# Fitting a nanobody to the surface of EthD

The surface this nanobody covers on EthD, an ethyl tert-butyl ether degradation protein from Spongiibacteraceae, takes in a helical stretch, the loop after it and part of the neighboring strands. It mixes exposed hydrocarbon with charged and polar side chains.

The target sequence: MIKVSLMYPYSPDGKFDHEYYKNRHLPLIQEKMGRSCLKYTIDRGVCGDAPNTNPLYIACCHIYSDSIESFYAGFGPRRREIIADVIHYTNISPQMQISDVV

The starting nanobody: QVQLQESGGGSVQAGGSLKLSCAASGRTFGLDVFGWFRQAPGQDREFVATILIDGSTEYADSVKGRFTISRDNAKNTGYLQMNSLKPEDTAVYYCAALDVELFFSSKQTIYWGQGTQVTVSS

Predicted starting complex, target first:
Amino acid sequence: MIKVSLMYPYSPDGKFDHEYYKNRHLPLIQEKMGRSCLKYTIDRGVCGDAPNTNPLYIACCHIYSDSIESFYAGFGPRRREIIADVIHYTNISPQMQISDVV
Amino acid sequence: QVQLQESGGGSVQAGGSLKLSCAASGRTFGLDVFGWFRQAPGQDREFVATILIDGSTEYADSVKGRFTISRDNAKNTGYLQMNSLKPEDTAVYYCAALDVELFFSSKQTIYWGQGTQVTVSS
């Protein structure tokens, strides 16, 4: 099982609509990817390594798939629709990492 | 680097029309989405309309039938035709654009303009 992490870096000028992300964007991803998205989680950044510090990421999501091949089989045909929706909730370009779940 | 410049804002009477333009510079192609958003004083920025490179469109319910989004891909320019304007349409209008192909790169792929004021008098 692999995990695709999308991480939106915190910045003072960054805008992020957490409600749209949770209630519209991630459900859209699940709908478009179908069975290739086994589950997802969403994080809202709170702080860094100490209280009262800015988080490294204002928001993250994690999309779980059986394999890298399964993820791209679900995401690839739908990528333009999914990515085009980003403009509705943020001005931040995310960072992406694919990891094994061990 | 892509930069967006809005134009066509101004003051009109209720029932009037304005056409906004958003010129993208610094790239000759590749912008998959043009969008318009607006922000009234004391309000959050709200969605108005989007148009994809294939011409498909989406509108907020509050502007359907009155506003028309379009684009000229050869000029890398998006447009918003605003008809039957109401005082409630008074806001700063922001253009946005997105490059889907570079979205997961280390490059900036989401761009915003500085805004253009639209004022509709009763």

Residues are numbered sequentially along each chain, not by an antibody scheme. Every mutation is in the nanobody, and each mutant is made from, and compared with, the best design so far. All structures and binding effects here come from computation, not experiment.

## What do Val33 to Asp and Ile110 to His do?

They are predicted to destabilize the complex severely, leaving no reliable binding arrangement. Val33 in CDR1 rests against the target's Ala84 and Ile87, while Ile110 in CDR3 lies on its Asn91. Putting a charge against hydrocarbon is probably costly, though the more polar histidine may share the blame. The starting design stays.

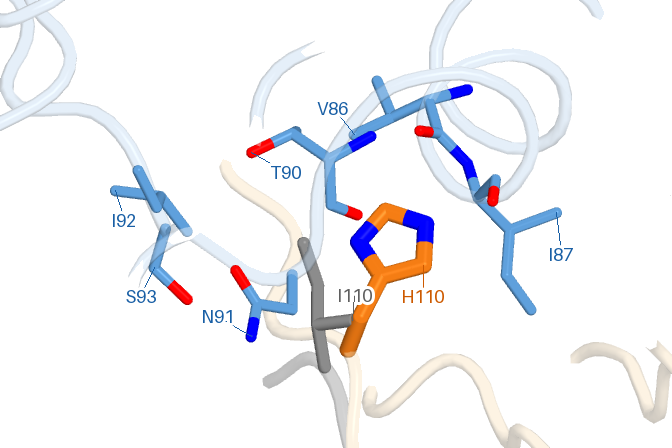
Ile110 to His, laid onto the earlier pose near Val86, Asn91 and Ile92, with the old side chain gray, the new one orange and target residues blue. Only one of the repeated predictions is pictured each time, with dashes for its possible hydrogen bonds; the description keeps to bonds found in a majority of the models.

## How does Phe104 to Asn fare?

Predicted affinity decreases sharply, and the model cannot place the nanobody with confidence. Phe104 in CDR3 sits among the target's Leu6, Phe75, Ile83 and Met96, a hydrophobic pocket between helix and strands. A small amide would likely underfill it and find few hydrogen-bond partners. This lone mutation points to the position as an anchor.

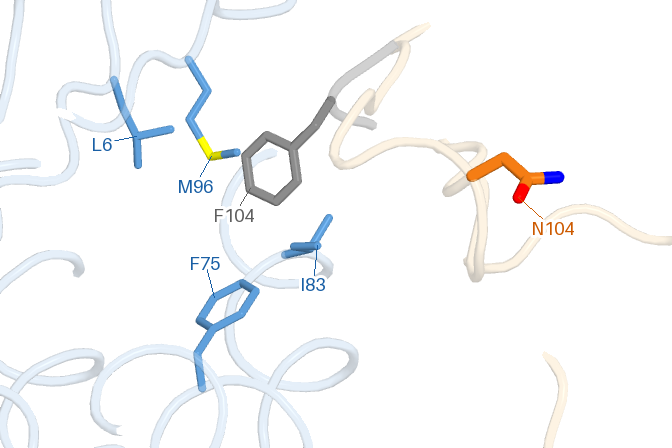
Phe104 to Asn, laid onto the earlier pose among the target's Leu6, Phe75, Ile83 and Met96.

## What comes of Leu52 to Gln and Val100 to Asn?

This mutant is predicted to bind far more weakly, with no dependable docking geometry. Leu52 in CDR2 only grazes the target's Ala84, whereas Val100 in CDR3 presses against Arg80 and Ile83. Both mutations replace hydrocarbon with an amide. Val100 has more contact to lose, making it the likelier culprit, but the two are not separated here.

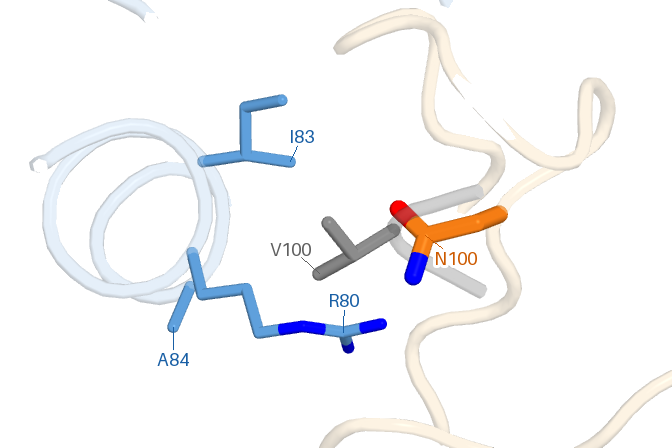
Val100 to Asn, laid onto the earlier pose beside the target's Arg80, Ile83 and Ala84.

## What about Val100 to Ile with Phe104 to Leu?

Predicted affinity is about the same, so the starting design stays. Ile100 keeps valine's contacts with the target's Arg80 and Ile83 and reaches Ala84 too. Leu104 holds on to Met96 but loses the rest of the pocket. A gain may be offsetting a loss, or leucine may simply be hydrophobic enough to serve.

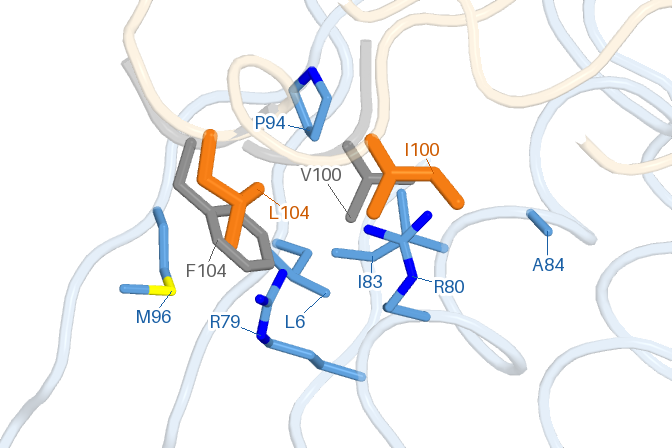
Val100 to Ile and Phe104 to Leu, with the target's Leu6, Arg80, Ile83, Ala84 and Met96.

## Where do Phe104 to Ile and Thr109 to Tyr lead?

The pair is expected to hurt, and the binding arrangement becomes uncertain. Isoleucine is hydrophobic, but it branches close to the backbone and may fit the pocket poorly. Thr109 in CDR3 makes a backbone hydrogen bond to the target's Ser93. Tyrosine could make that bond in principle, though its bulk might shift the loop.

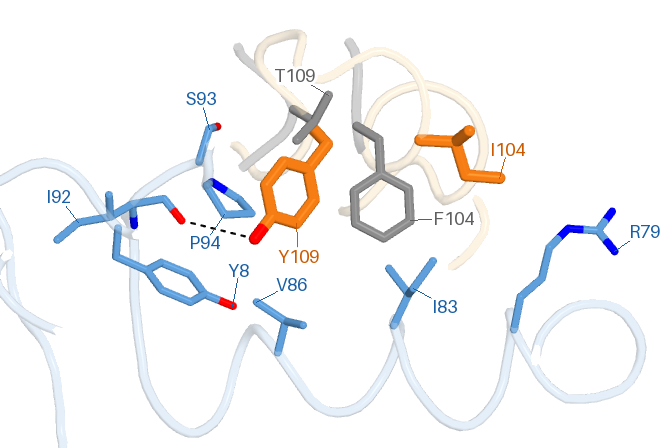
Phe104 to Ile and Thr109 to Tyr, with the target's Tyr8, Ile83, Ser93 and Pro94.

## What happens with Asp32 to Gly and Val100 to Ser?

They are predicted to diminish binding greatly, and no trustworthy complex emerges. Asp32 in CDR1 forms a salt bridge with the target's Arg80, which glycine cannot do. Serine offers less hydrocarbon than valine to Arg80 and Ile83. The mutant plausibly gives up charge pairing and packing around the same arginine.

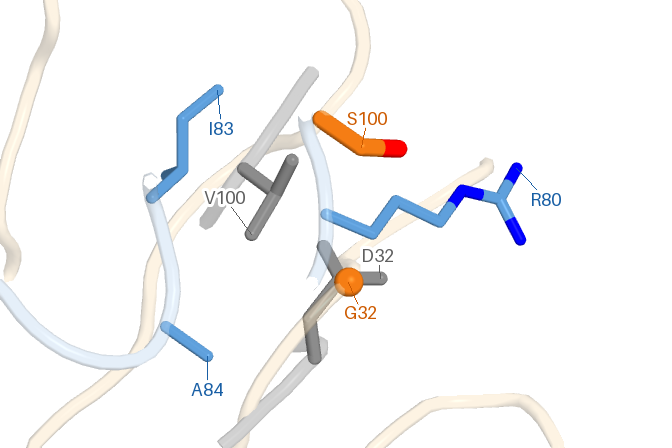
Asp32 to Gly and Val100 to Ser, near the target's Arg80, Ile83 and Ala84.

## How do Phe103 to Leu and Lys107 to Ser play out?

The mutant is predicted to bind much more weakly, and its placement is unresolved. Phe103 in CDR3 spreads over the target's Ile83, Val86 and Pro94, while Lys107 merely brushes Ser93. Losing the broad aromatic face seems the likelier cause, although the lysine mutation could contribute.

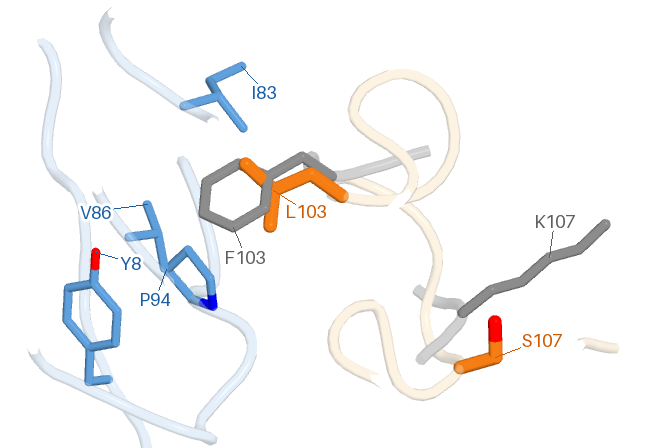
Phe103 to Leu and Lys107 to Ser, with the target's Tyr8, Ile83, Val86 and Pro94.

## What do Leu98 to Val and Lys107 to Pro bring?

These CDR3 mutations are predicted to stabilize the complex, and the mutant becomes the best design so far. Leu98 lay against the target's Ile83 and Ala84; Val98 meets Val86 instead. Pro107 skims Ser93 as lysine did, and Phe104 gains contact with the target's Pro94.

Elsewhere, the nanobody's Val33 leaves Ile87, its Glu58 loses a hydrogen bond to His88, and its Glu101 loses a salt bridge to Arg79. A smaller side chain and a stiffening proline may seat the loop well enough to outweigh these losses, but neither can take sole credit.

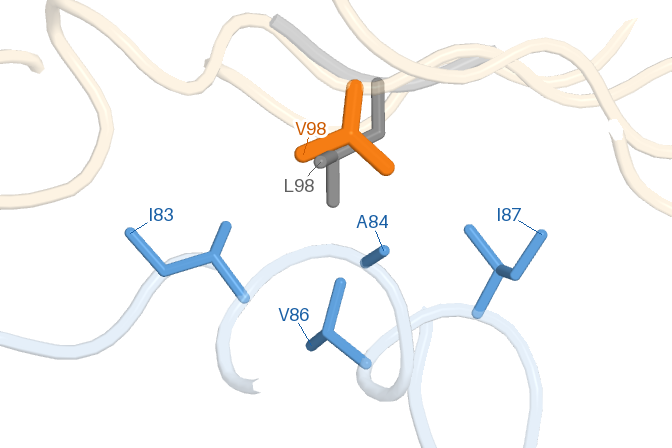
Leu98 to Val, beside the target's Ile83, Ala84, Val86 and Ile87.

## How do Val100 to Trp and Gln108 to Tyr fare?

Both together are expected to hurt badly, and the model settles on no clear arrangement. Val100 fits against the target's Arg80 and Ile83, while Gln108 in CDR3 has only a glancing contact with Ser93. Tryptophan is hydrophobic but may be too large for valine's place, and the added tyrosine could also crowd the loop.

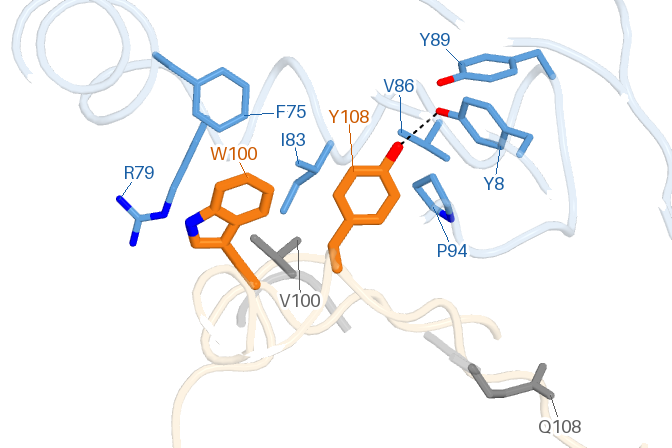
Val100 to Trp and Gln108 to Tyr, with the target's Phe75, Arg79, Ile83, Val86 and Tyr89.

## What comes of Phe29 to Ser and Ser105 to Lys?

Predicted affinity increases, and both mutations join the best design so far. Neither position 29 in CDR1 nor position 105 in CDR3 touches the target steadily, before or after. The nanobody's Pro107 does gain a backbone hydrogen bond to the target's Ser93. An indirect effect on loop shape is possible, but the mutated residues' own contacts do not explain the result.

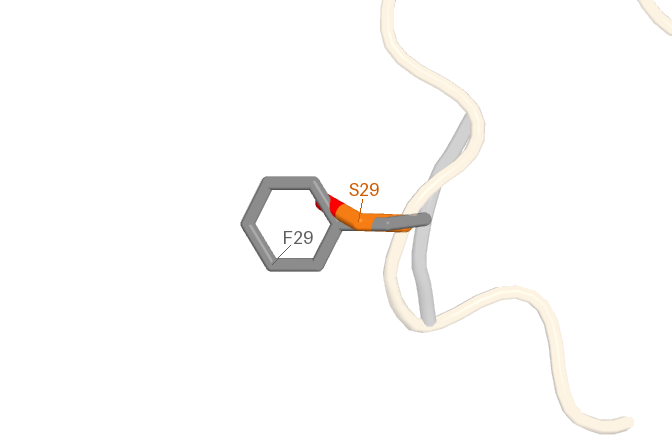
Phe29 to Ser, with no target residue close enough to be drawn.

## What does Val100 to Ile do alone?

Predicted binding is essentially unchanged, and valine stays. Isoleucine lies on the same target residues, Arg80 and Ile83, and the neighboring nanobody residue Glu101 gains salt bridges to Arg79 and Arg80. Those bring no net benefit, perhaps because exposed charges are already well served by water. Either branched hydrophobic side chain appears to suit this spot.

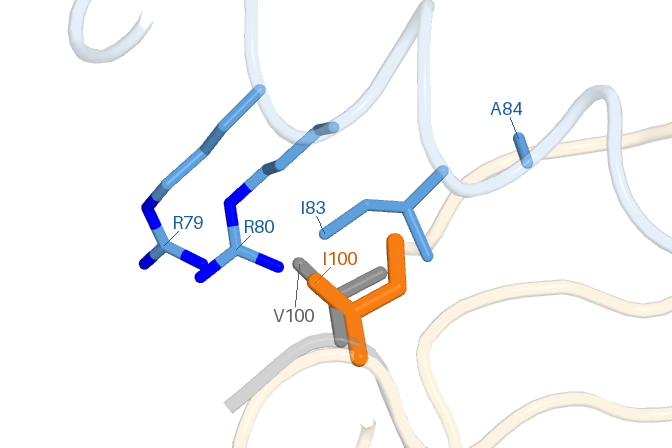
Val100 to Ile, beside the target's Arg79, Arg80, Ile83 and Ala84.

## What about Asp32 to Thr with Ala96 to Tyr?

This combination is predicted to destabilize the complex substantially. Thr32 cannot keep the salt bridge and hardly reaches the target's Arg80. Tyr96, at the base of CDR3, contacts Ile87 as alanine did, but its bulk may displace the loop: the nanobody's Val98 leaves Val86, and Pro107 loses its bond to Ser93. Regaining the Glu58 bond to the target's His88 and the Glu101 bridge to its Arg79 does not compensate.

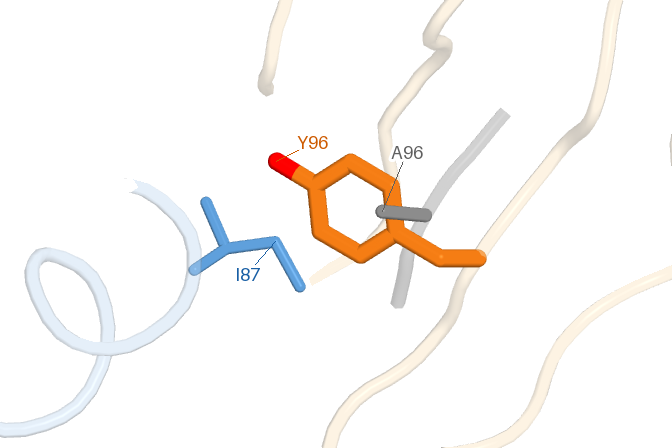
Ala96 to Tyr, next to the target's Ile87.

## How does Ile110 to Val play out?

The mutant is predicted to bind more weakly. In the best design so far, Ile110 touches the target's Val86, Asn91 and Ile92. Valine, a methyl group shorter, no longer reaches Ile92. The nanobody's framework Arg45 also comes close to the target's Lys15, bringing positive charges together. Lost packing and repulsion may both contribute.

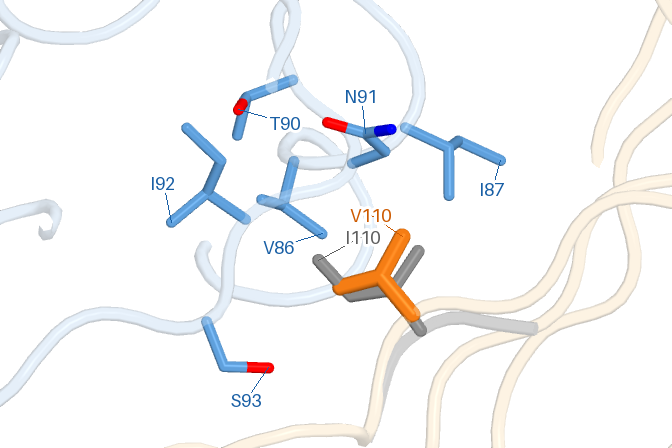
Ile110 to Val, with the target's Val86, Asn91, Ile92 and Ser93.

## Where do Leu52 to Phe and Glu58 to Asp lead?

Predicted affinity decreases with these CDR2 mutations. Leu52 now rests on the target's Glu81, and phenylalanine trades that for Ala84. The shorter Asp58 loses glutamate's faint contact with His88. The nanobody's Val98 picks up Ile87 and its Trp112 picks up Asn91, to no overall advantage. The rigid ring may fit the helix less well, though the contacts leave the cause unclear.

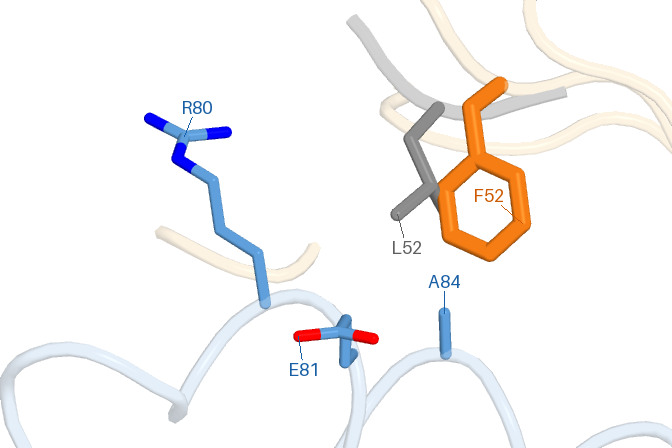
Leu52 to Phe, near the target's Arg80, Glu81 and Ala84.

## What happens with Val100 to Thr and Phe103 to Ile?

They are predicted to diminish binding drastically, with no credible docked structure. Threonine has valine's shape but brings a hydroxyl to a site bordered by the target's Arg80 and Ile83. Isoleucine lacks the flat ring that covers Ile83, Val86 and Pro94. Both mutations probably weaken the packing around Ile83, in unknown proportions.

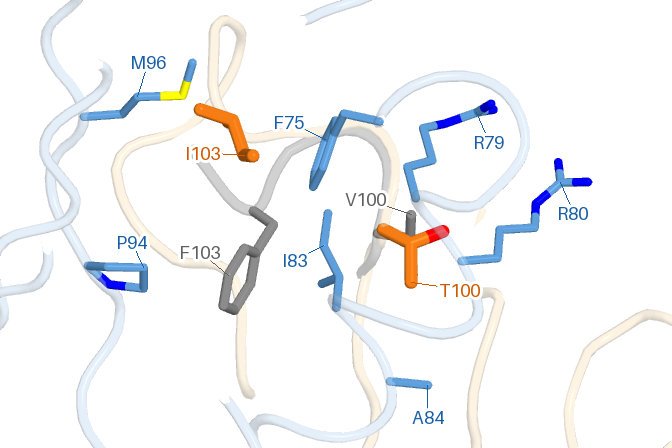
Val100 to Thr and Phe103 to Ile, with the target's Arg80, Ile83, Ala84 and Pro94.

## What does Phe104 to His do?

It is expected to hurt a great deal. Histidine still touches the target's Leu6, Pro94 and Met96, but loses Phe75 and Ile83. Leucine kept less of the pocket in an earlier paired mutant and was tolerated, so lost contact is unlikely to be the whole story. Burying histidine's polar nitrogens among hydrophobic residues is probably the larger cost.

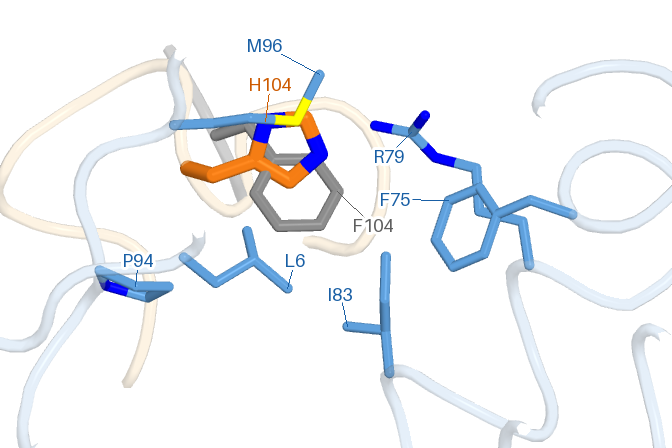
Phe104 to His, among the target's Leu6, Phe75, Ile83, Pro94 and Met96.

## How do Leu52 to Asp and Ser106 to Asp fare?

The complex is predicted to be far less stable. Asp52 exchanges packing on the target's Glu81 for a salt bridge with Arg80, while Asp106 in CDR3 loses serine's light touch on Ser93.

Other nanobody residues shift too. Val98 meets Ile87, Trp112 meets Asn91, and Val100 makes a backbone hydrogen bond to Arg79, but Phe104 loses the target's Ile83 and Pro94. Loosening that anchor plausibly costs more than the new contacts repay.

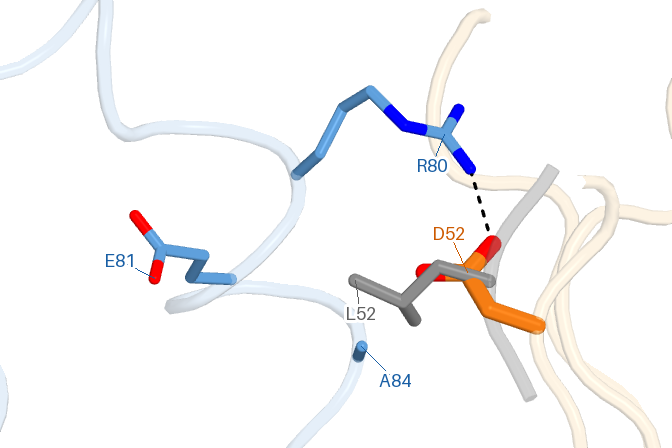
Leu52 to Asp, beside the target's Arg80, Glu81 and Ala84.

## What comes of Leu52 to Ile?

This mutation is predicted to boost binding, and it is carried forward. Where leucine rested on the target's Glu81, isoleucine covers Arg80, Glu81 and Ala84, although the nanobody's Val100 gives up its contact with Arg80. The two side chains are the same size, so the different branching probably fits the helix better. Even charged target residues have hydrocarbon stems for a binder to lean on.

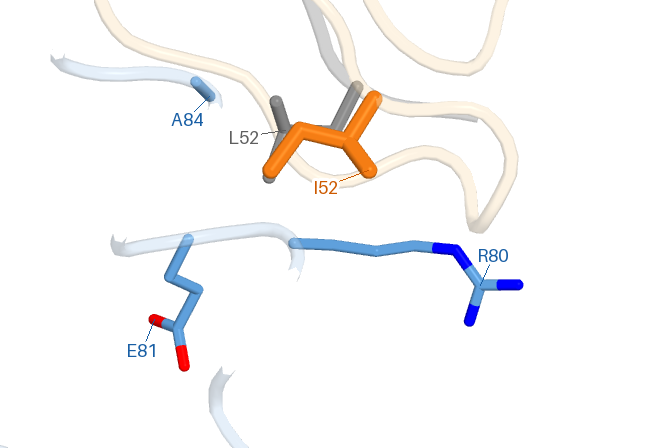
Leu52 to Ile, beside the target's Arg80, Glu81 and Ala84.

## What the EthD surface asks of a binder

That last mutant is the best design overall. It carries Phe29 to Ser, Leu52 to Ile, Leu98 to Val, Ser105 to Lys and Lys107 to Pro. It is predicted to bind far more tightly than the starting nanobody, through a confidently modelled interface.

The final sequence: QVQLQESGGGSVQAGGSLKLSCAASGRTSGLDVFGWFRQAPGQDREFVATIIIDGSTEYADSVKGRFTISRDNAKNTGYLQMNSLKPEDTAVYYCAAVDVELFFKSPQTIYWGQGTQVTVSS

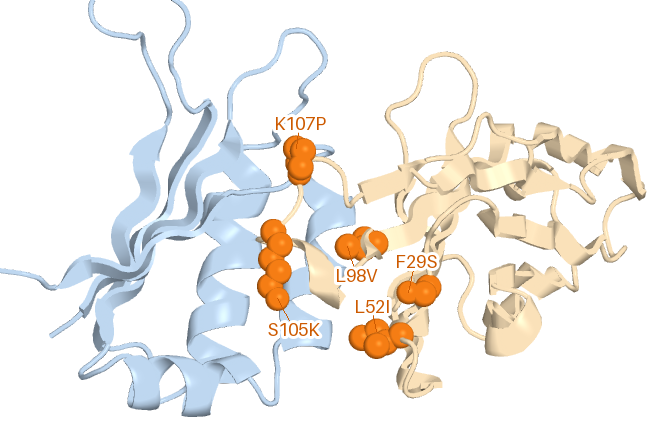
The whole final complex, with the target pale blue, the nanobody pale orange and the side chains that differ from the start as orange spheres.

The predictions favor a hydrophobic CDR3 gathered around the target's Ile83. The nanobody's Phe104 fills the pocket formed with Leu6, Phe75, Pro94 and Met96, and Phe103 covers Ile83, Val86 and Pro94. Both mutants that replace Phe103 fare badly, though each has a second mutation. Position 100 suits valine or isoleucine, and position 110 favors isoleucine, which reaches the target's Ile92. Small residues at 96 and 98 sit against its Ile87 and Val86.

Around this core, the predictions favor isoleucine at 52 against the helix. The design also keeps Asp32 paired with the target's Arg80, Val33 on Ala84, framework Phe37 and Phe47 on Ile87 and His88, and Thr109 hydrogen-bonded to Ser93.

They argue most clearly against polar side chains at 104 and, on evidence from paired mutations, against polar residues at 33, 52 or 100, bulky rings at 96 or 100, and removing the charge at 32. Extra salt bridges bring no predicted gain in these mutants, so close hydrophobic fit is the feature to protect.